The target is a lipoyl-binding domain-containing protein from Planctopirus, possibly just one domain of it.

Target sequence: MDSEQAVKTIVAPDWSTSEPMILFAWLVEVGDVVAVGDRVAEIGIQGVSRDFECPARGVVKQRLVTAGSSISAGDVLLSLSLNEDLHDSSHPMSD

Starting nanobody, numbered sequentially like the target: QVQLQESGGGLVEAGGSLRLSCLGSGLVSSINITGWFRQAPGKEREFVASINRDGSIINYADSVKGRFTISRDNAKNTVYLQMSSLKPEDTAVYYCAGFRRRAPPVWGQGTQVTVSS

This is the structural model for those sequences.
């Protein structure tokens, strides 16, 4: 039951900064296949963008923060479906 | 090889309007999200607005909602920022940026906008 519906939440990084982190851009859309280490977002600290790399594999299910929003370490940024038909041609292209 | 070039900056009176353009050249199809950012003297660069390739997803910073409009003309490889009801606090260098999944972001050189009281 649980393996077919497994969802992994991905949280904002702890980059040990006292400065606000701002989501500059999502690099992935709902339905995209991601692997560990894939760049999924650009996050700004003091106006300088930094790649956020995905720590897990899956299919993007939901992006929970909009560009321009402030984020803190540990905030949920996105969720991944672990369901296994990871075809590029099968993921939704619309966002 | 993607390049972005801003234009349209200048001096404008408070309450006025100005349209910025971000012209893309080279492999512009690699850009998934184009954004406008600004940096005022003594401040960090901040997010202003963003638009995806087909224009279906648009975001604005709270400080510009209702006054600024981002749009694109893909036939001209250009993203626009229409600024209305301008305030002195909108004074900044405005940058456009292109975000790509498989390469680092591309930034333009910036265009100065100065809003006088």
């Amino acid at each position: 039951m649980d393996s077919e519906q497994a969802v992994k939440t991905i949280v904002a990084p702890d980059w040990s900064t006292s400065e606000p982190m701002i989501l500059f851009a999502w690099l992935v859309e709902v339905g995209d296949v991601v692997a560990v280490g894939d760049r999924v977002a650009e996050i700004g600290i003091q106006g300088v963008s930094r790649d956020f790399e995905c720590p897990a594999r899956g299919v993007v299910k939901q992006r929970l923060v909009t560009a321009g929003s402030s984020i803190s370490a540990g905030d949920v940024l996105l969720s991944l479906s672990l369901n296994e038909d990871l075809h590029d041609s099968s993921h939704p292209m619309s966002d | 090889q993607v390049q972005l070039q801003e234009s349209g900056g200048g001096l404008v009176e408070a309450g006025g309007s100005l349209r910025l353009s971000c012209l893309g050249s080279g492999l512009v199809s690699s850009i998934n999200i184009t954004g406008w950012f600004r940096q005022a003297p003594g401040k960090e660069r901040e997010f202003v607005a963003s638009i995806n390739r087909d224009g279906s997803i648009i975001n604005y910073a709270d400080s510009v909602k209702g006054r600024f409009t981002i749009s694109r003309d893909n036939a001209k490889n250009t993203v626009y920022l229409q600024m209305s009801s301008l305030k002195p606090e909108d004074t900044a260098v405005y940058y456009c940026a292109g975000f790509r999944r498989r390469a680092p972001p591309v930034w333009g050189q910036g265009t100065q906008v100065t809003v006088s009281s």

All structures and binding effects described here are predicted by computation, not measured at the bench.

What happens with S to R at binder position 56 and R to Y at position 100? The candidate ranks far worse than the start, which remains the current lead. S56 in CDR2 has no stable contact, while R100 in CDR3 hydrogen-bonds through its backbone to target R39. The double mutant has no reliable placement on the target, and neither mutation can be blamed alone.

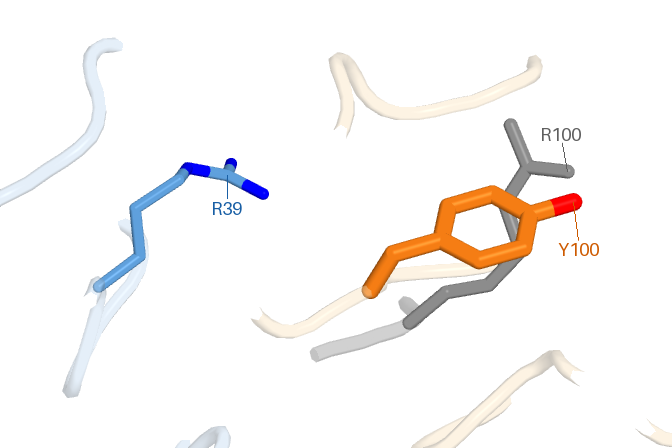
R to Y at position 100 beside target R39, with the old side chain gray, the new one orange and the target blue. Dashes in these pictures mark polar contacts in a single prediction; only those that persist from model to model count as bonds in the text.

How about I to N at position 57? It scores above the start and becomes the current lead. This CDR2 residue only grazes target R63 in either form, so the contacts don't explain the gain.

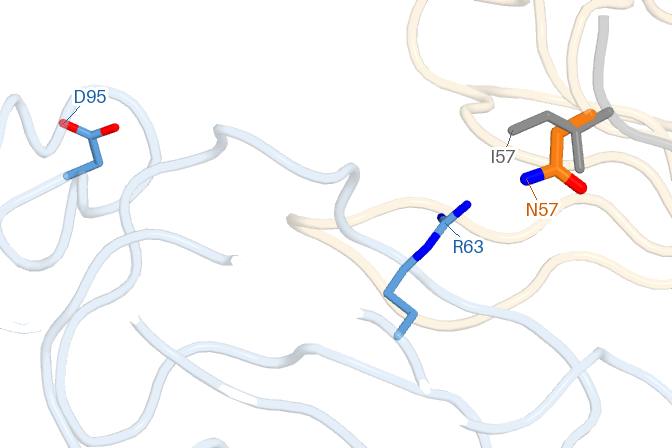
I to N at position 57, with target R63 and D95.

What does I to E at position 33 do? The candidate outperforms the current lead in silico and replaces it. This CDR1 residue still rests against target A25, though its new negative charge lies near target E29. That would normally be unfavorable, so the benefit may come from having a polar tip on a side chain that can still pack.

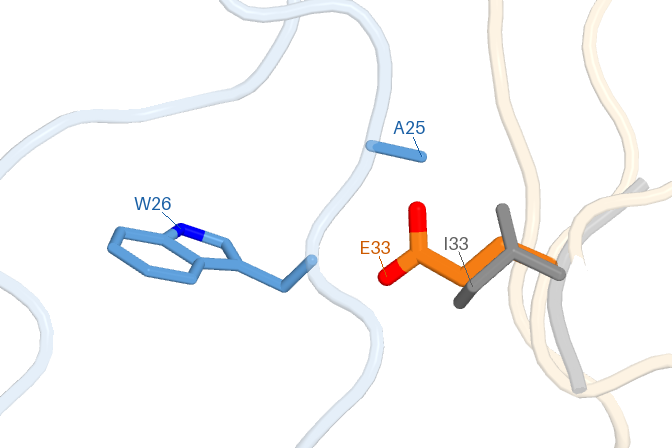
I to E at position 33, with target A25 and W26.

Does R to I at position 100 matter? The ranking is about level, and the mutation is not kept. The hydrogen bond to target R39 survives, as it uses the binder's backbone. Binder N32 and E33 also gain hydrogen bonds to the backbone of target W26, with no clear payoff.

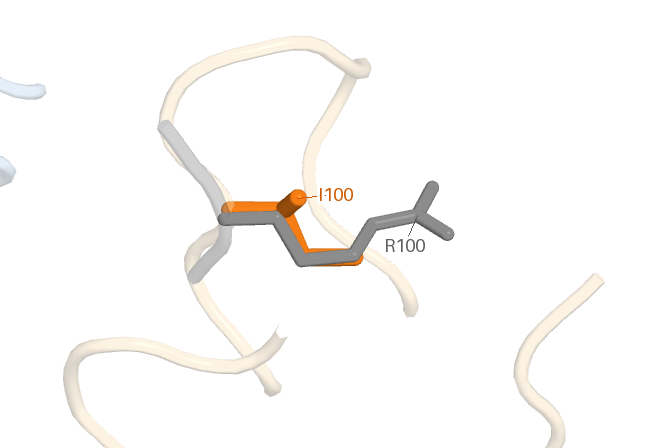
R to I at binder position 100.

Where does F to I at position 99 land? Far below the current lead by the score. F99 in CDR3 lies against target F24, A25 and E42, and with isoleucine no convincing complex emerges. A smaller, branched side chain probably cannot cover the surface that the flat ring does.

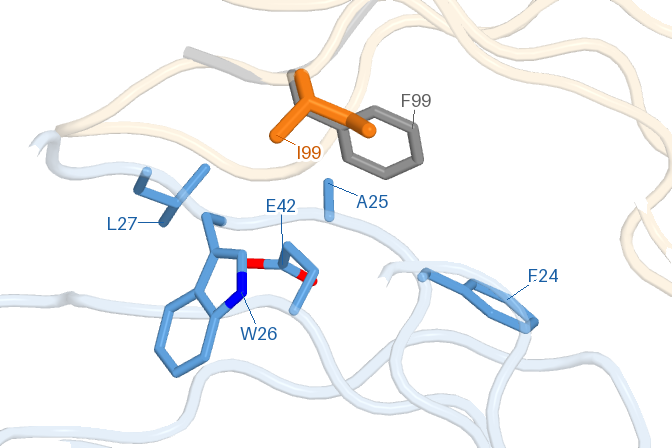
F to I at position 99, overlaid on the earlier pose, with target F24, A25 and E42.

What about N to Y at position 32 with E to I at position 33? The pair ranks worse and is dropped. Binder N32 only brushes target L27, whereas tyrosine lies along L27, V28 and E29 and hydrogen-bonds to target D32. Binder I33 keeps the contact with target A25, but binder R101 loses its packing against target V28. That loss, or the missing glutamate, may outweigh the added contacts.

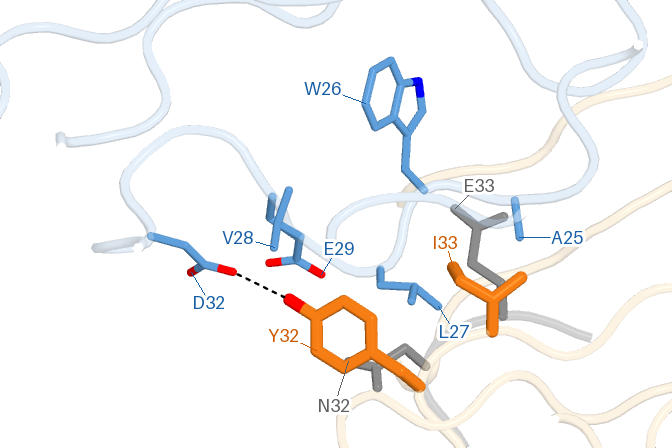
N to Y at position 32 and E to I at position 33, with target A25, L27, V28, E29 and D32.

How does P to I at position 105 fare? It underperforms heavily in silico. P105 in CDR3 sits against target E42, while isoleucine finds no lasting partner. The binder shifts, and its framework residue R45 stops packing against target G47.

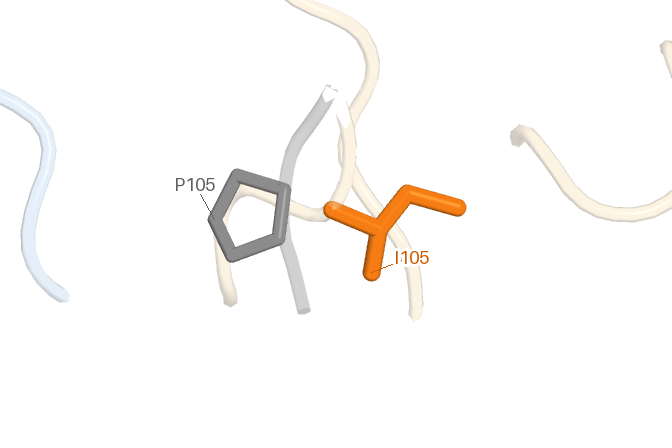
P to I at position 105, with the earlier binder overlaid on the new pose.

And P to L at position 105? This one roughly ties with the current lead, so proline stays. Leucine preserves the contact with target E42, although binder R45 loses a hydrogen bond to the backbone of target G47. The proline ring thus seems dispensable, and isoleucine's trouble may be its branching close to the backbone.

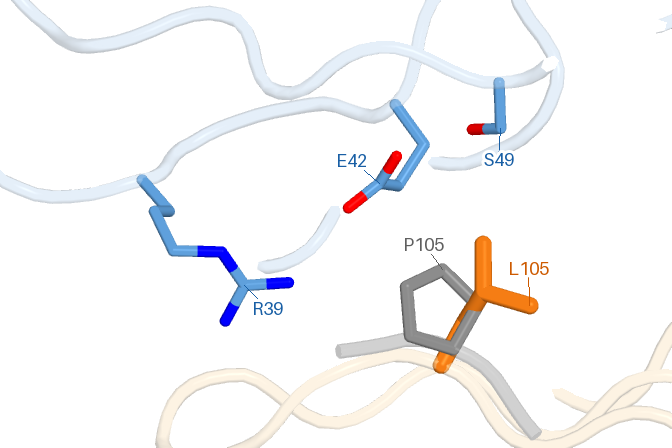
P to L at position 105, with target R39, E42 and S49.

What comes of N to M at position 32 plus R to Y at position 102? The candidate is superior by the score, and both mutations carry forward. Methionine's flexible, nonpolar chain settles against target L27 and E29. Next door, binder E33 now packs against target W26 and hydrogen-bonds to its backbone. Position 102 in CDR3 merely skims target R39 before and after. The contacts point toward CDR1, but the two effects are not separated.

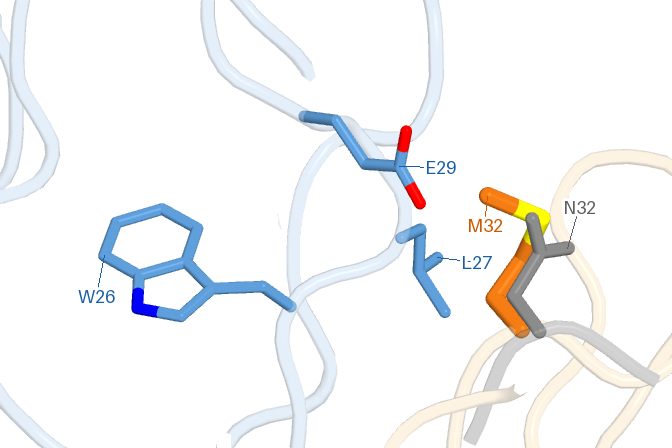
N to M at position 32, with target W26, L27 and E29.

What if M to D at position 32 joins E to I at position 33? The result scores below the current lead. The short aspartate gives up methionine's contacts with target L27 and E29, and its charge is probably ill suited to this acidic neighborhood. Isoleucine still touches target A25 but loses both the packing and the hydrogen bond at W26.

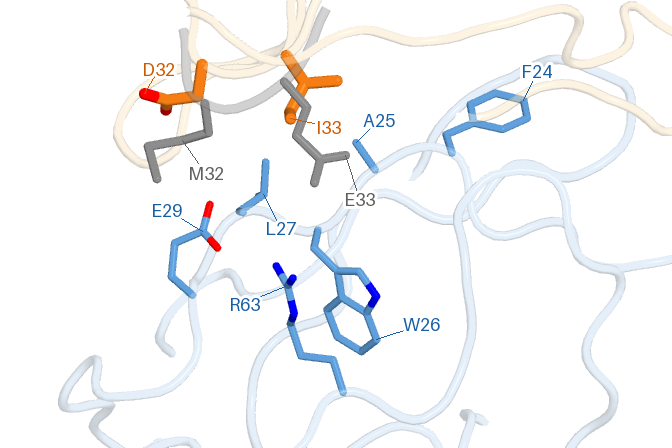
M to D at position 32 and E to I at position 33, with target A25, W26, L27 and E29.

How do F to Y at position 99 and R to M at position 100 compare? Together they are inferior by the score. Binder M100 retains the backbone bond to target R39, while Y99 keeps target A25 and E42 but trades F24 for L27. Since position 100 tolerates isoleucine, the added hydroxyl at 99 is the likelier cause, though it is not tested alone.

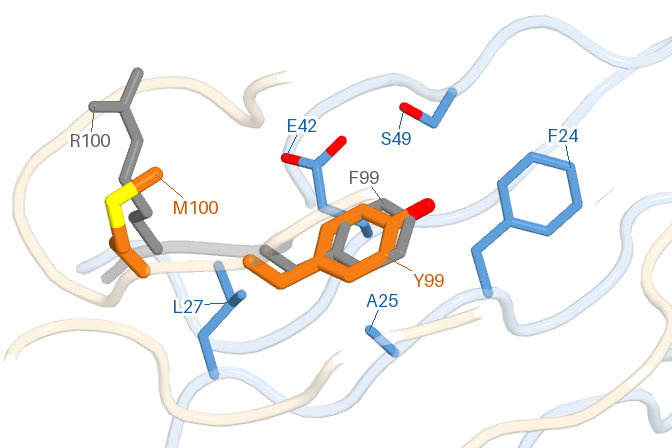
F to Y at position 99 and R to M at position 100, with target F24, A25, L27 and E42.

Does S to G at position 50 make a difference? The ranking hardly moves, and serine stays. This CDR2 side chain makes only glancing contact with target A67, so glycine apparently has little to lose.

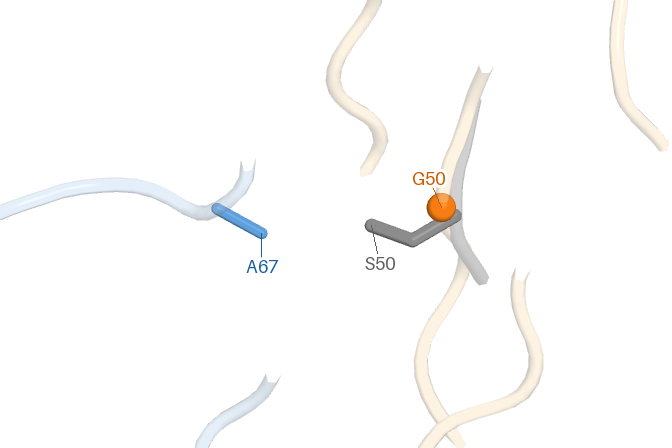
S to G at position 50, with target A67.

What does F to W at position 99 bring? It ranks far worse. Tryptophan keeps target F24, A25 and E42 and adds L27, but binder E33 loses its hold on target W26, and binder P105 leaves target E42. The larger ring seems to fit only at its neighbors' expense.

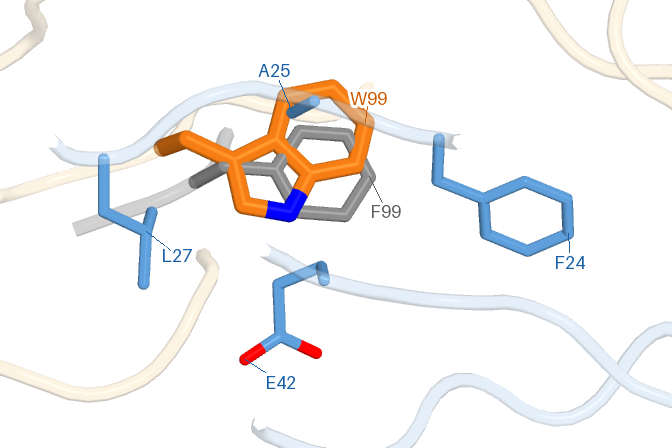
F to W at position 99, with target F24, A25, L27 and E42.

How about E to L at position 33? The candidate scores far below the current lead. Leucine still meets target A25, but the packing and hydrogen bond at W26 disappear, and binder M32 slips off target E29. This single mutation suggests that glutamate's polar end matters: a hydrocarbon side chain cannot accept a hydrogen bond from the target's backbone.

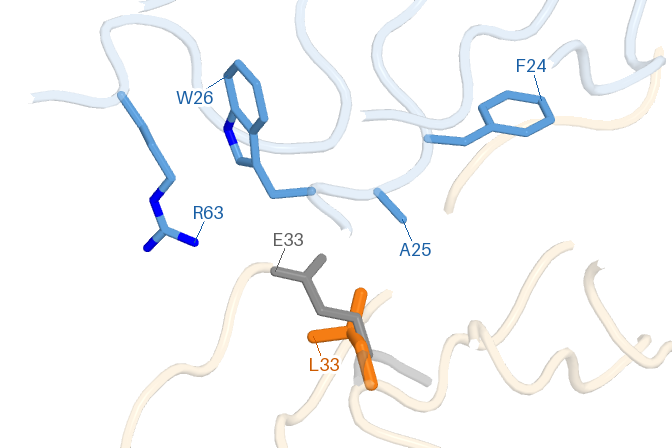
E to L at position 33, with target F24, A25, W26 and R63.

What follows from R to P at position 101 with A to Y at position 103? The pair underperforms by a wide margin in silico. In the current lead, R101 in CDR3 forms salt bridges with target D32 and D38, leans on V28 and hydrogen-bonds to the backbone of V33. The backbones of binder R101 and A103 also bond to target R39. The candidate has no dependable pose, plausibly in part because proline lacks both the charge and a backbone NH.

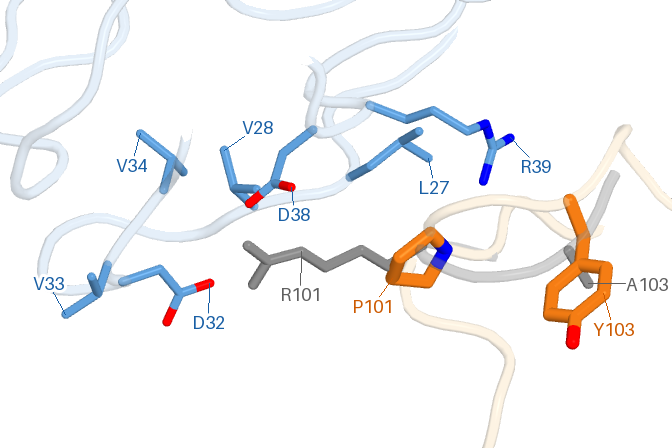
R to P at position 101 and A to Y at position 103, overlaid on the earlier pose, with target V28, D32, V33, D38 and R39.

What about R to Y at position 101 alone? It also ranks far worse, with no credible placement on the target. Tyrosine keeps an ordinary backbone and plenty of bulk but cannot form salt bridges with target D32 and D38. Arginine's long reach and positive charge appear to anchor the interface.

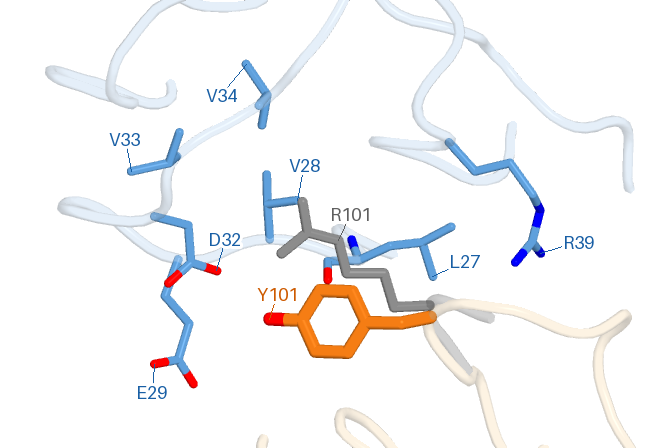
R to Y at position 101, overlaid on the earlier pose, with target V28, D32, V33 and R39.

Where do E to N at position 33 and R to T at position 101 leave the design? It is far inferior by the score, and its position on the target is uncertain. Threonine is too short and neutral to replace arginine's salt bridges, and asparagine may not reach target W26 as glutamate does. Either could contribute.

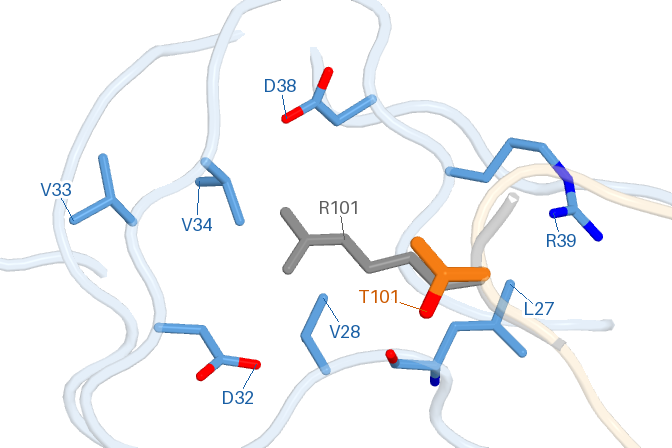
R to T at position 101, overlaid on the earlier pose, with target V28, D32, V33, D38 and R39.

How does M to Y at position 32 turn out? It scores below the current lead. Tyrosine keeps target L27 and swaps E29 for V28, while binder E33 loses its packing and hydrogen bond at target W26. The rigid ring may leave CDR1 less room to settle than methionine does.

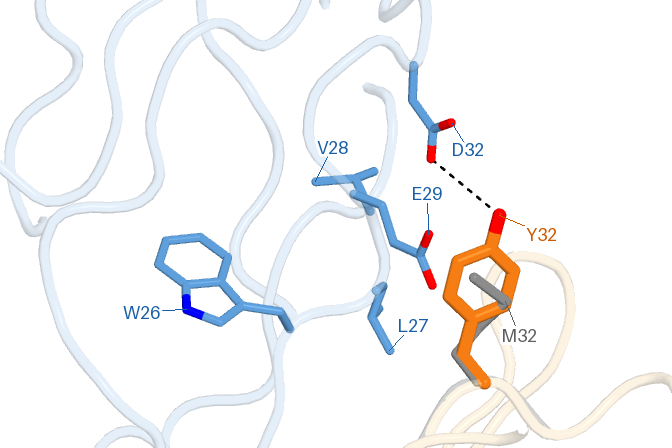
M to Y at position 32, with target W26, L27, V28 and E29.

What is the effect of R to D at position 100 with A to E at position 103? The candidate ranks far worse and yields no trustworthy pose. Both original residues bond to target R39 through their backbones. The new acids flank binder R101, so repulsion from target D32 and D38 is one possible cause, and a change in loop shape is another.

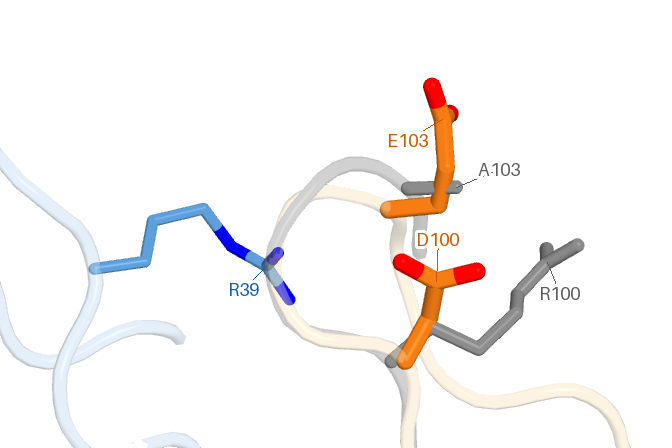
R to D at position 100 and A to E at position 103, overlaid on the earlier pose, with target R39.

The best design overall carries N to M at position 32, I to E at position 33, I to N at position 57 and R to Y at position 102. It ranks far better than the start, and its interface is predicted with confidence.

Final sequence: QVQLQESGGGLVEAGGSLRLSCLGSGLVSSIMETGWFRQAPGKEREFVASINRDGSNINYADSVKGRFTISRDNAKNTVYLQMSSLKPEDTAVYYCAGFRRYAPPVWGQGTQVTVSS

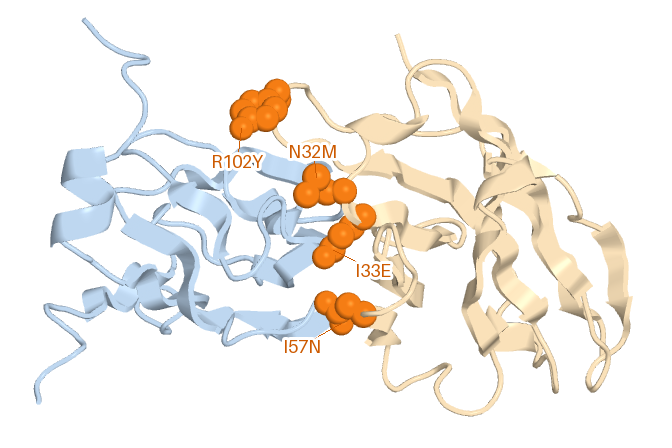
The final complex, with the target pale blue, the binder pale orange and the side chains that differ from the start as orange spheres.

Against this target, the predictions favor a CDR3 with arginine at 101 to pair with target D32 and D38, and phenylalanine at 99 to cover target F24, A25 and E42. The backbone at binder positions 100, 101 and 103 holds target R39, and proline or leucine at 105 rests on target E42. In CDR1, they favor flexible methionine at 32 against target L27 and E29, and glutamate at 33 to reach the backbone of target W26. Binder F37, E44, R45, F47 and N59 complete the interface but are untested. Asparagine at 57 helps for unclear reasons, and the separate value of tyrosine at 102 is unknown.

The predictions disfavor replacing binder R101, resizing the side chain at 99, or placing isoleucine at 105, a purely hydrophobic residue at 33, tyrosine in place of methionine at 32, or acids at both 100 and 103. Bulky side chains that gain contacts while costing their neighbors theirs tend to rank worse.